Researcher: The target is a bacterial DUF4440 domain-containing protein: MQQTDLAPDRTQDIQTLEDLNRHYVRSAEQSDAAWYQEHLAEDFLSSHRDGSIVDRAGFLQRISGPYPGTNLQAVDVQIRLVGELALIHAGFRYKSLDGKWGSGRYTDIYARRQQRWLCVSAHFNRF

The starting antibody Fv, numbered sequentially along each chain, is: VH: EVQLVESGAEVKKPGSSVKVSCKASGGTFRRYEYTWVRQAPGQGLEWVGGFILLKGLRNYAQKFQGRVTITADESTSTAYMELTSLTSEDTAVYYCARDPRGYDETKYPWGQGTLVTVSS VL: DIQLTQSPSSLSASVGDRVTITCQASQDIFGWLNWYQQKPGKAPNLLIYDAKILQTGVPSRFRGSGSGTDFTFTISSLQPEDIATYYCQQTFDYPYTFGQGTRLEIK

Backbone model:
Amino acid sequence: MQQTDLAPDRTQDIQTLEDLNRHYVRSAEQSDAAWYQEHLAEDFLSSHRDGSIVDRAGFLQRISGPYPGTNLQAVDVQIRLVGELALIHAGFRYKSLDGKWGSGRYTDIYARRQQRWLCVSAHFNRF
Amino acid sequence: EVQLVESGAEVKKPGSSVKVSCKASGGTFRRYEYTWVRQAPGQGLEWVGGFILLKGLRNYAQKFQGRVTITADESTSTAYMELTSLTSEDTAVYYCARDPRGYDETKYPWGQGTLVTVSS
Amino acid sequence: DIQLTQSPSSLSASVGDRVTITCQASQDIFGWLNWYQQKPGKAPNLLIYDAKILQTGVPSRFRGSGSGTDFTFTISSLQPEDIATYYCQQTFDYPYTFGQGTRLEIK
């Protein structure tokens, strides 16, 4: 049995996912729907604190409105590779428009599809 | 490619004010933070303030609070910094910059700088 | 305001030398630090953001590291075109303050 010479580089995968996580967070802060249009999977679902589940179209609509804060920062980021899936566990902090710091945590799930990592699931909780 | 083009050099008298413009090309104007940084001759970089049009949010360094106003005109993609009650200590090159928290090379340019000279 | 202290304030080195500049923050800024190169008469040029991420198009001899309060900028093999003043800037919280700068010269 021959192994393919296209086996994934785990170091490169982690670096790619770190970059994706940074863009995900900053694109939320900047209301940059174009980034999400490129990186959310067609079957993307997001679970929200209000009990809703939002699909790709609904998420793109929500992110297009102004994010209600600044200085949005991912903290304590842990990336776990599980075959062709990657789980990103992180905390986040933000400065609300009234100047007070807020926080929360999120878990995002990426799947490798057609040689690209696409976000297939997100869940976050604002404290 | 995003470019920031600033207005030309100005000579001002003490006690007057100056308004420097920064015209952005490329990209979406309203969602980015436009900031101002100055540099007096032979000195380091000093953050003046910033503005995010989408959020209507202004932040100024304490030193400039009450003398600086940063505004924007979305229809012309132009940010403005006005500094009042000028003294000779305000003589500096004033740079505009976009997205000081940088993460994309096309979203983090600096203007060429505007020399403001305050002299009697 | 978050203060950034760069060390050294100036240095001279030979072409091919390894150059190290440090930046210390007065409080935890996690990884929210930029490094800039500024040549005389020019605007600052972003080299590194988020403490360690090389801006697109920047040569790989430039490297950033550190987190929390202590950060390091390194040029692995100094080139003649690297003569400049280098600044750190924190982007953790307003105002986004700069270090005082480090002037780099060739011997």

How does it sit?

Modeller: All the structures and outcomes here are computed, and none is measured. Binder residues carry VH or VL; unprefixed residues are the target's. VH covers a helix bearing Arg26, Glu29 and Gln30, along with the loop around Gly69. VL lies against the strand residues Gln73, Arg93 and Trp101, and VL Asp93 forms a salt bridge with Lys95.

Researcher: What does VL Phe92Ala do?

Modeller: Predicted binding is stronger, and this variant becomes the incumbent, the best design so far. Alanine gives up the ring's packing against Gln73, Arg93 and Trp101 but keeps the backbone hydrogen bonds to Asn71 and Gln73. The ring appears dispensable, though the contacts don't explain why removing it helps.

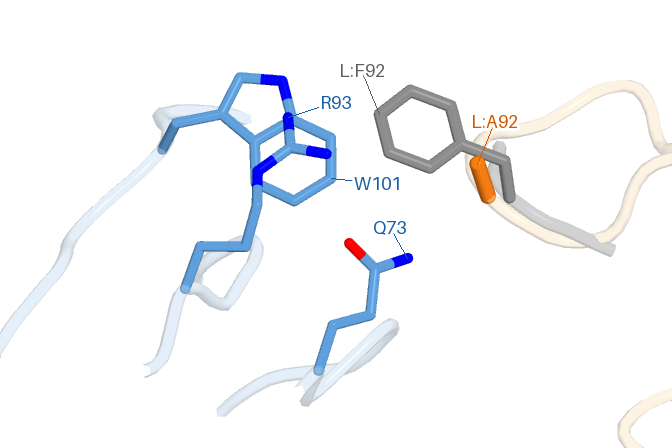
VL Phe92Ala, with the old side chain gray, the new one orange, and target Gln73, Arg93 and Trp101 blue. Dashes in these pictures mark polar contacts in a single prediction; the text counts only contacts that most of the models share.

Researcher: And VL Gly31Thr?

Modeller: Predicted binding is about the same, so the incumbent stays. Neither glycine nor threonine makes a lasting contact with the target in this setting.

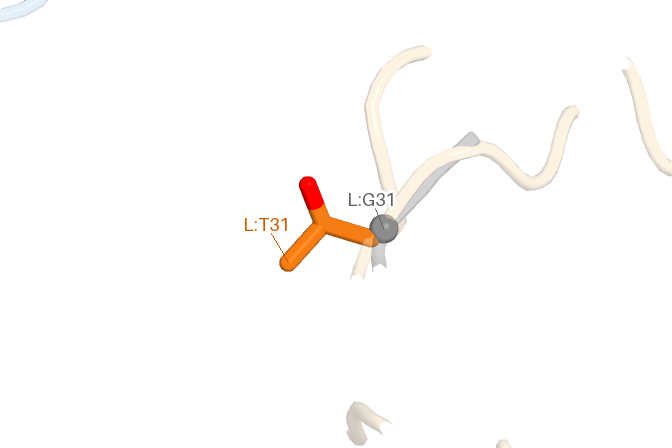
VL Gly31Thr, with no target residue near enough to draw.

Researcher: What about VH Tyr103Phe + VL Ala92Tyr?

Modeller: The pair weakens predicted binding and is dropped. Without its hydroxyl, the VH ring rests against His23 instead of Arg26. VL Tyr92 keeps the backbone bonds, packs against Gln73 and Trp101, and hydrogen-bonds to Arg93. Those added contacts don't account for the decline, and neither mutation can be blamed alone.

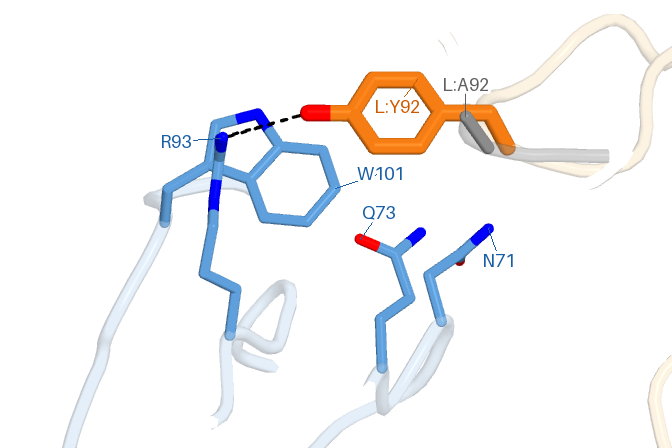
VL Ala92Tyr beside target Asn71, Gln73, Arg93 and Trp101.

Researcher: How does VH Tyr103Lys + VL Trp32Phe fare?

Modeller: It gives stronger predicted binding, and both mutations carry forward. VH Lys103 lies against Trp35, whereas the tyrosine lay against Arg26. VL Phe32 reaches Asn71 and Trp101 as well as the tryptophan's partner, Gln73, suggesting that the smaller ring fits this surface better. Elsewhere, VH Leu57 gains Leu97 and VH Asp99 loses its hydrogen bond to Gln30. The credit belongs to the pair.

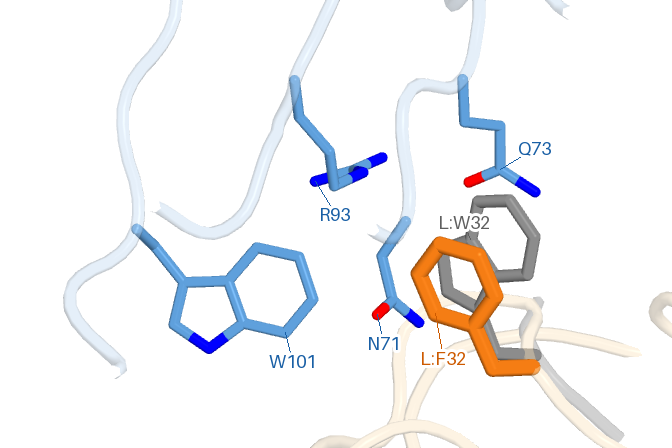
VL Trp32Phe near target Asn71, Gln73, Arg93 and Trp101, with the old binder overlaid on the new pose.

Researcher: What happens with VL Gly31Asn + VL Phe32Leu?

Modeller: Predicted binding is weaker, so neither is kept. The asparagine hydrogen-bonds to Gln73 and Arg93, where glycine only grazed Gln73. Leucine, however, holds Gln73 while losing Asn71 and Trp101. The new polar bonds may not make up for the broad face of an aromatic ring.

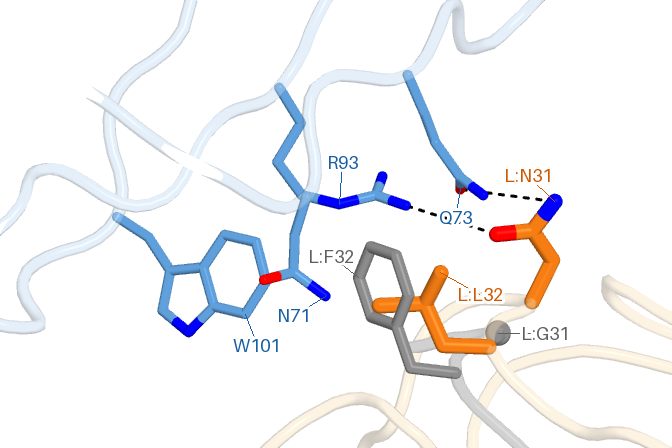
VL Gly31Asn + VL Phe32Leu with target Asn71, Gln73, Arg93 and Trp101.

Researcher: And VL Phe32Asn + VL Tyr49Asp?

Modeller: This variant is predicted to bind far more weakly, and the incumbent stands. In the framework, VL Asp49 turns a marginal contact with Arg22 into a salt bridge, and VL Asp50 gains one too. But VL Asn32 packs only against Gln73, so lost aromatic packing is again a plausible cost.

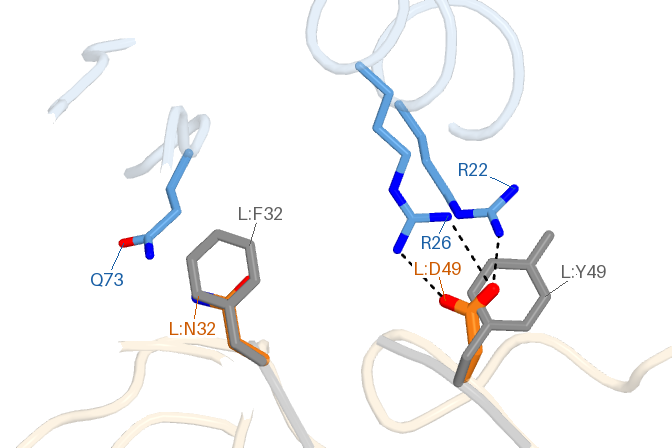
VL Phe32Asn + VL Tyr49Asp near target Arg22, Arg26 and Gln73, with the old binder overlaid on the new pose.

Researcher: What of VH Arg58Ile?

Modeller: Predicted binding hardly changes, and the mutation is left out. Neither side chain steadily engages the target, which may be why losing the charge matters little.

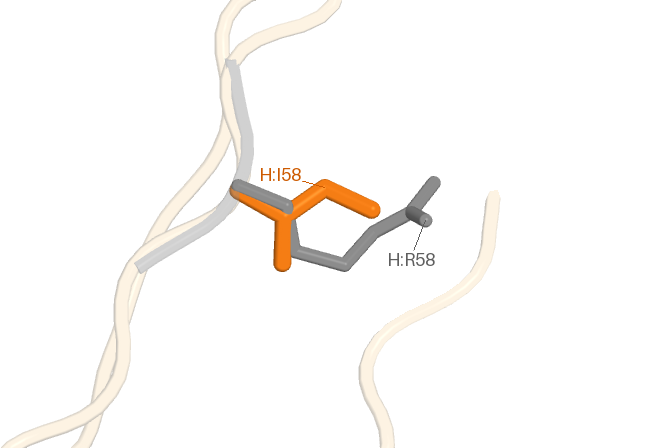
VH Arg58Ile, with no target residue within drawing range.

Researcher: How about VH Lys55Leu + VH Asp99Lys?

Modeller: Predicted binding is much weaker, and both are discarded. VH Lys55 hydrogen-bonds to the backbone of Glu29, Tyr67 and Gly69 and touches Leu97; leucine has no side-chain donor and merely brushes the loop around Gly69. Reversing the charge of VH Asp99 removes its salt bridge to Arg26 with nothing in return. The pose shifts, and VH Arg31 and VH Tyr32 lose their packing against Gln30. Either mutation could be responsible.

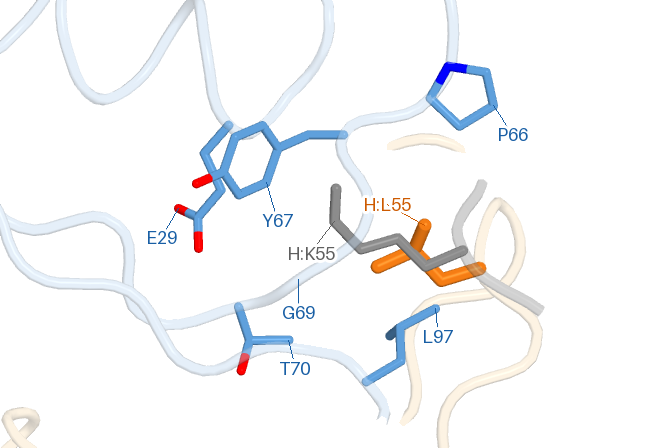
VH Lys55Leu among target Glu29, Pro66, Tyr67, Gly69, Thr70 and Leu97.

Researcher: What does VL Phe32Glu do?

Modeller: It makes predicted binding far weaker, so phenylalanine stays. Glutamate forms a salt bridge with Arg26 and still meets Gln73, but abandons Asn71 and Trp101. This single mutation suggests that a charge pair cannot replace the ring's packing here.

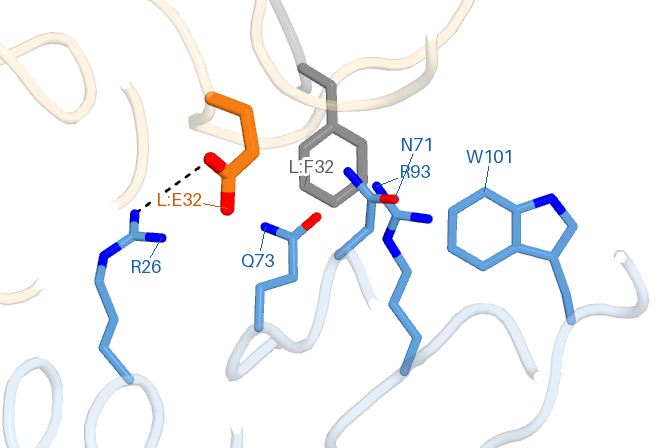
VL Phe32Glu with target Arg26, Asn71, Gln73, Arg93 and Trp101.

Researcher: And VL Phe30Trp?

Modeller: Predicted binding is level with the incumbent, which remains. The larger ring keeps Arg93 and exchanges Trp101 for Val75. Among other changes, VL Lys52 gains a salt bridge to Glu18 while VL Phe32 loses Asn71, so gains and losses may cancel.

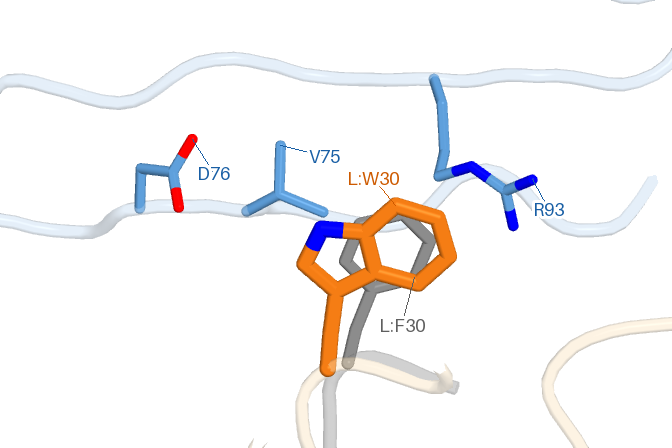
VL Phe30Trp near target Val75, Asp76 and Arg93, with the old binder overlaid on the new pose.

Researcher: What about VH Ile52Thr?

Modeller: Weaker binding is predicted, and isoleucine is retained. It only skims Thr70, and threonine has no stable contact. Yet VH Leu54 loses Gln30 and VH Arg101 loses its backbone hydrogen bond to Arg26, so the isoleucine may help position the binding loops.

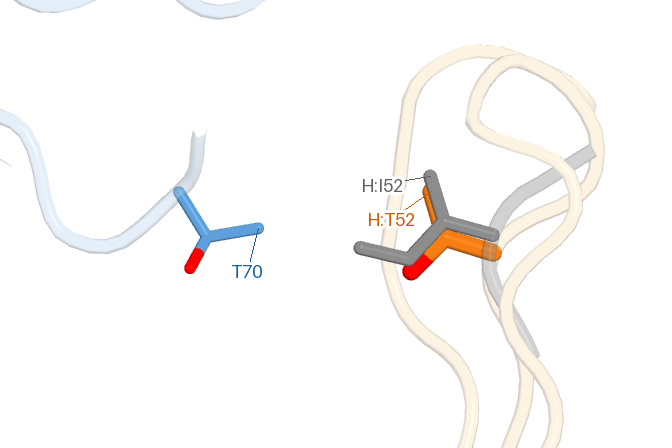
VH Ile52Thr beside target Thr70.

Researcher: How does VL Phe30Asp + VL Gly31Asn compare?

Modeller: Its predicted binding is weaker, so it is set aside. Aspartate replaces packing against Arg93 and Trp101 with a salt bridge to Arg93, and asparagine adds a hydrogen bond to Gln73. Polar groups must shed water to pair, so these bonds may return less than the ring did.

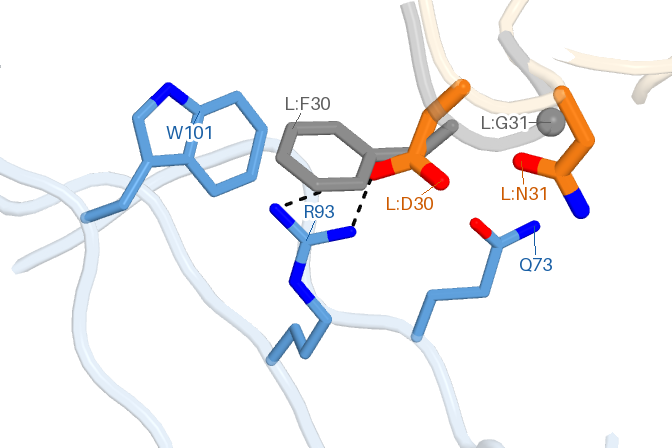
VL Phe30Asp + VL Gly31Asn with target Gln73, Arg93 and Trp101.

Researcher: And VH Arg31Asn + VL Gly31Thr?

Modeller: Predicted binding is stronger, making this the incumbent. VH Asn31 keeps the hydrogen bonds to the backbone of Gln30 and Ser31, while shedding arginine's packing and its salt bridge to Asp32. VL Thr31 now hydrogen-bonds to Gln73. Arg26 loses its salt bridge with VH Asp99, but also its close approach to the like-charged VH Arg101. The threonine alone made no difference in an earlier background, so the source of the gain is unresolved.

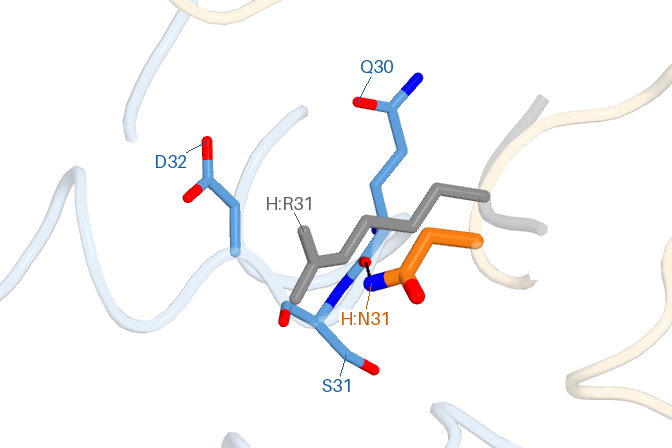
VH Arg31Asn beside target Gln30, Ser31 and Asp32.

Researcher: What happens with VH Leu54Ala + VL Phe32Trp?

Modeller: Predicted binding becomes much weaker, and the incumbent holds. Alanine scarcely reaches Pro66, which the leucine rested against. Tryptophan meets Arg26 and Gln73, whereas phenylalanine spans Asn71, Gln73, Arg93 and Trp101. The pose also shifts, and VH Asn31 and VH Lys55 each lose a hydrogen bond to the target's backbone.

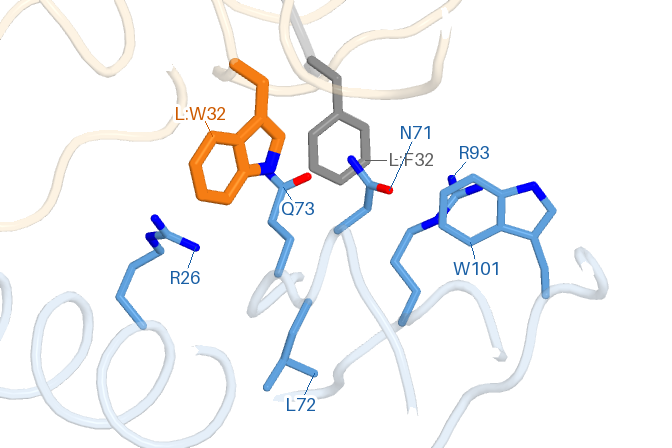
VL Phe32Trp among target Arg26, Asn71, Leu72, Gln73, Arg93 and Trp101.

Researcher: And VL Phe32Trp alone?

Modeller: That too is far weaker in predicted binding and is rejected. Of phenylalanine's partners, tryptophan keeps only Gln73, and VH Lys55 loses Tyr67 and Thr70. The bulkier ring apparently fits poorly enough to disturb VH as well. Since it suffices for a large loss, the effect of VH Leu54Ala remains unknown.

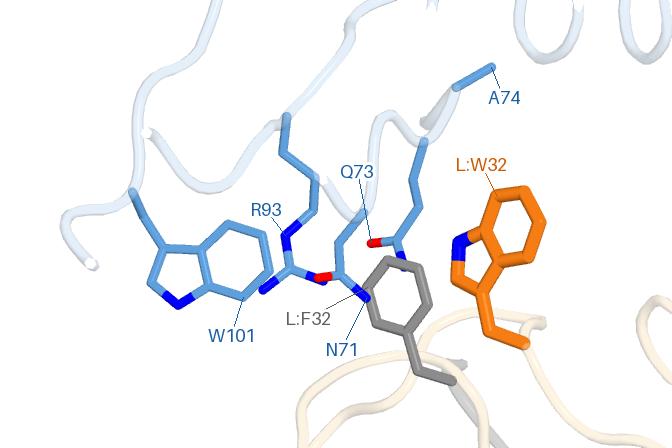
VL Phe32Trp with target Asn71, Gln73, Ala74, Arg93 and Trp101.

Researcher: What about VL Phe30Asp by itself?

Modeller: Much weaker binding is predicted, so the ring stays. Aspartate again trades packing against Arg93 and Trp101 for a salt bridge, and VL Phe32 also loses Arg93. Despite its charge, this arginine seems better served by an aromatic face than by a carboxylate.

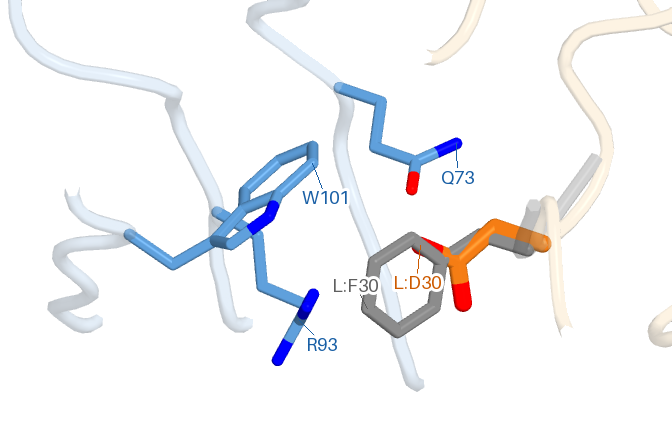
VL Phe30Asp beside target Gln73, Arg93 and Trp101.

Researcher: How does VH Leu57Lys + VL Thr91Tyr fare?

Modeller: Predicted binding weakens sharply, and neither is adopted. Lysine makes only glancing contact with Leu97, loosening a hydrophobic pairing. VL Tyr91 keeps threonine's backbone hydrogen bond to Asn71 but adds bulk without a new contact. Either could contribute.

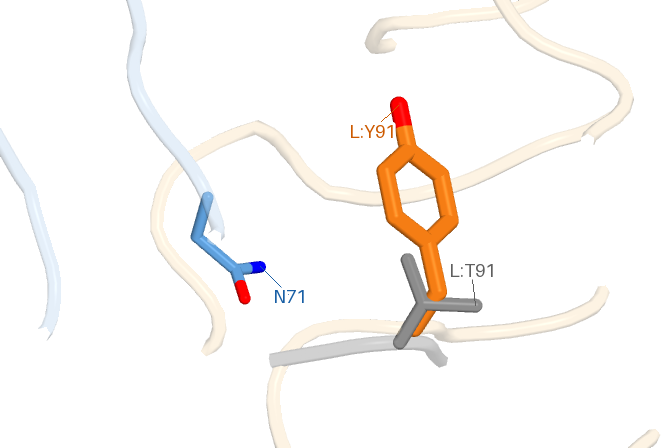
VL Thr91Tyr beside target Asn71.

Researcher: Which design is best overall?

Modeller: The one carrying VH Arg31Asn + VH Tyr103Lys + VL Gly31Thr + VL Trp32Phe + VL Phe92Ala. Its predicted binding is far stronger than the starting design's, and its interface is modelled with confidence.

Its sequence is: VH: EVQLVESGAEVKKPGSSVKVSCKASGGTFRNYEYTWVRQAPGQGLEWVGGFILLKGLRNYAQKFQGRVTITADESTSTAYMELTSLTSEDTAVYYCARDPRGKDETKYPWGQGTLVTVSS VL: DIQLTQSPSSLSASVGDRVTITCQASQDIFTFLNWYQQKPGKAPNLLIYDAKILQTGVPSRFRGSGSGTDFTFTISSLQPEDIATYYCQQTADYPYTFGQGTRLEIK

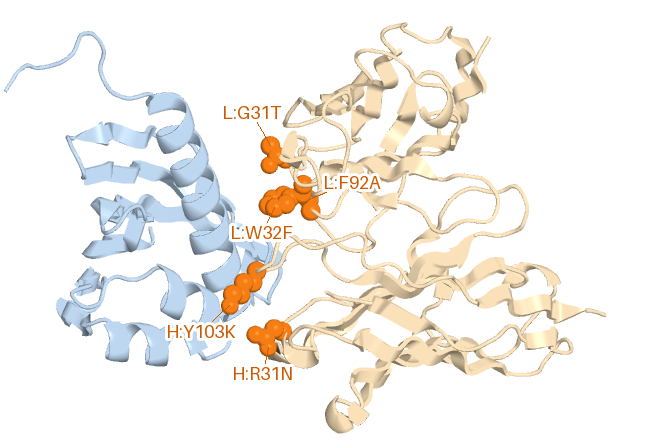
The final complex, with the target pale blue, the binder pale orange and the mutated side chains as orange spheres.

Researcher: So what does this target want from a binder?

Modeller: The predictions favor phenylalanine at VL 32, spanning Asn71, Gln73, Arg93 and Trp101, and an aromatic ring at VL 30 against Arg93. They prefer alanine to phenylalanine at VL 92, where the backbone makes the bond, to Lys95 in the best design. Alongside, VL Thr31 hydrogen-bonds to Gln73 and VL Asp93 pairs with Lys95.

On VH, the favored design offers donors to the target's backbone from VH Asn31 and VH Lys55, and positive charges to Glu29 and Glu38 from VH Arg101 and VH Lys103. Hydrophobic VH Leu54 and VH Leu57 cover Pro66 and Leu97. None of these VH roles is isolated by a single mutation.

The predictions argue against tryptophan or glutamate at VL 32, and probably leucine or asparagine there too, as well as aspartate at VL 30 and threonine at VH 52. Above all, they favor keeping well-fitted aromatic packing on the target's strands over trading it for a salt bridge.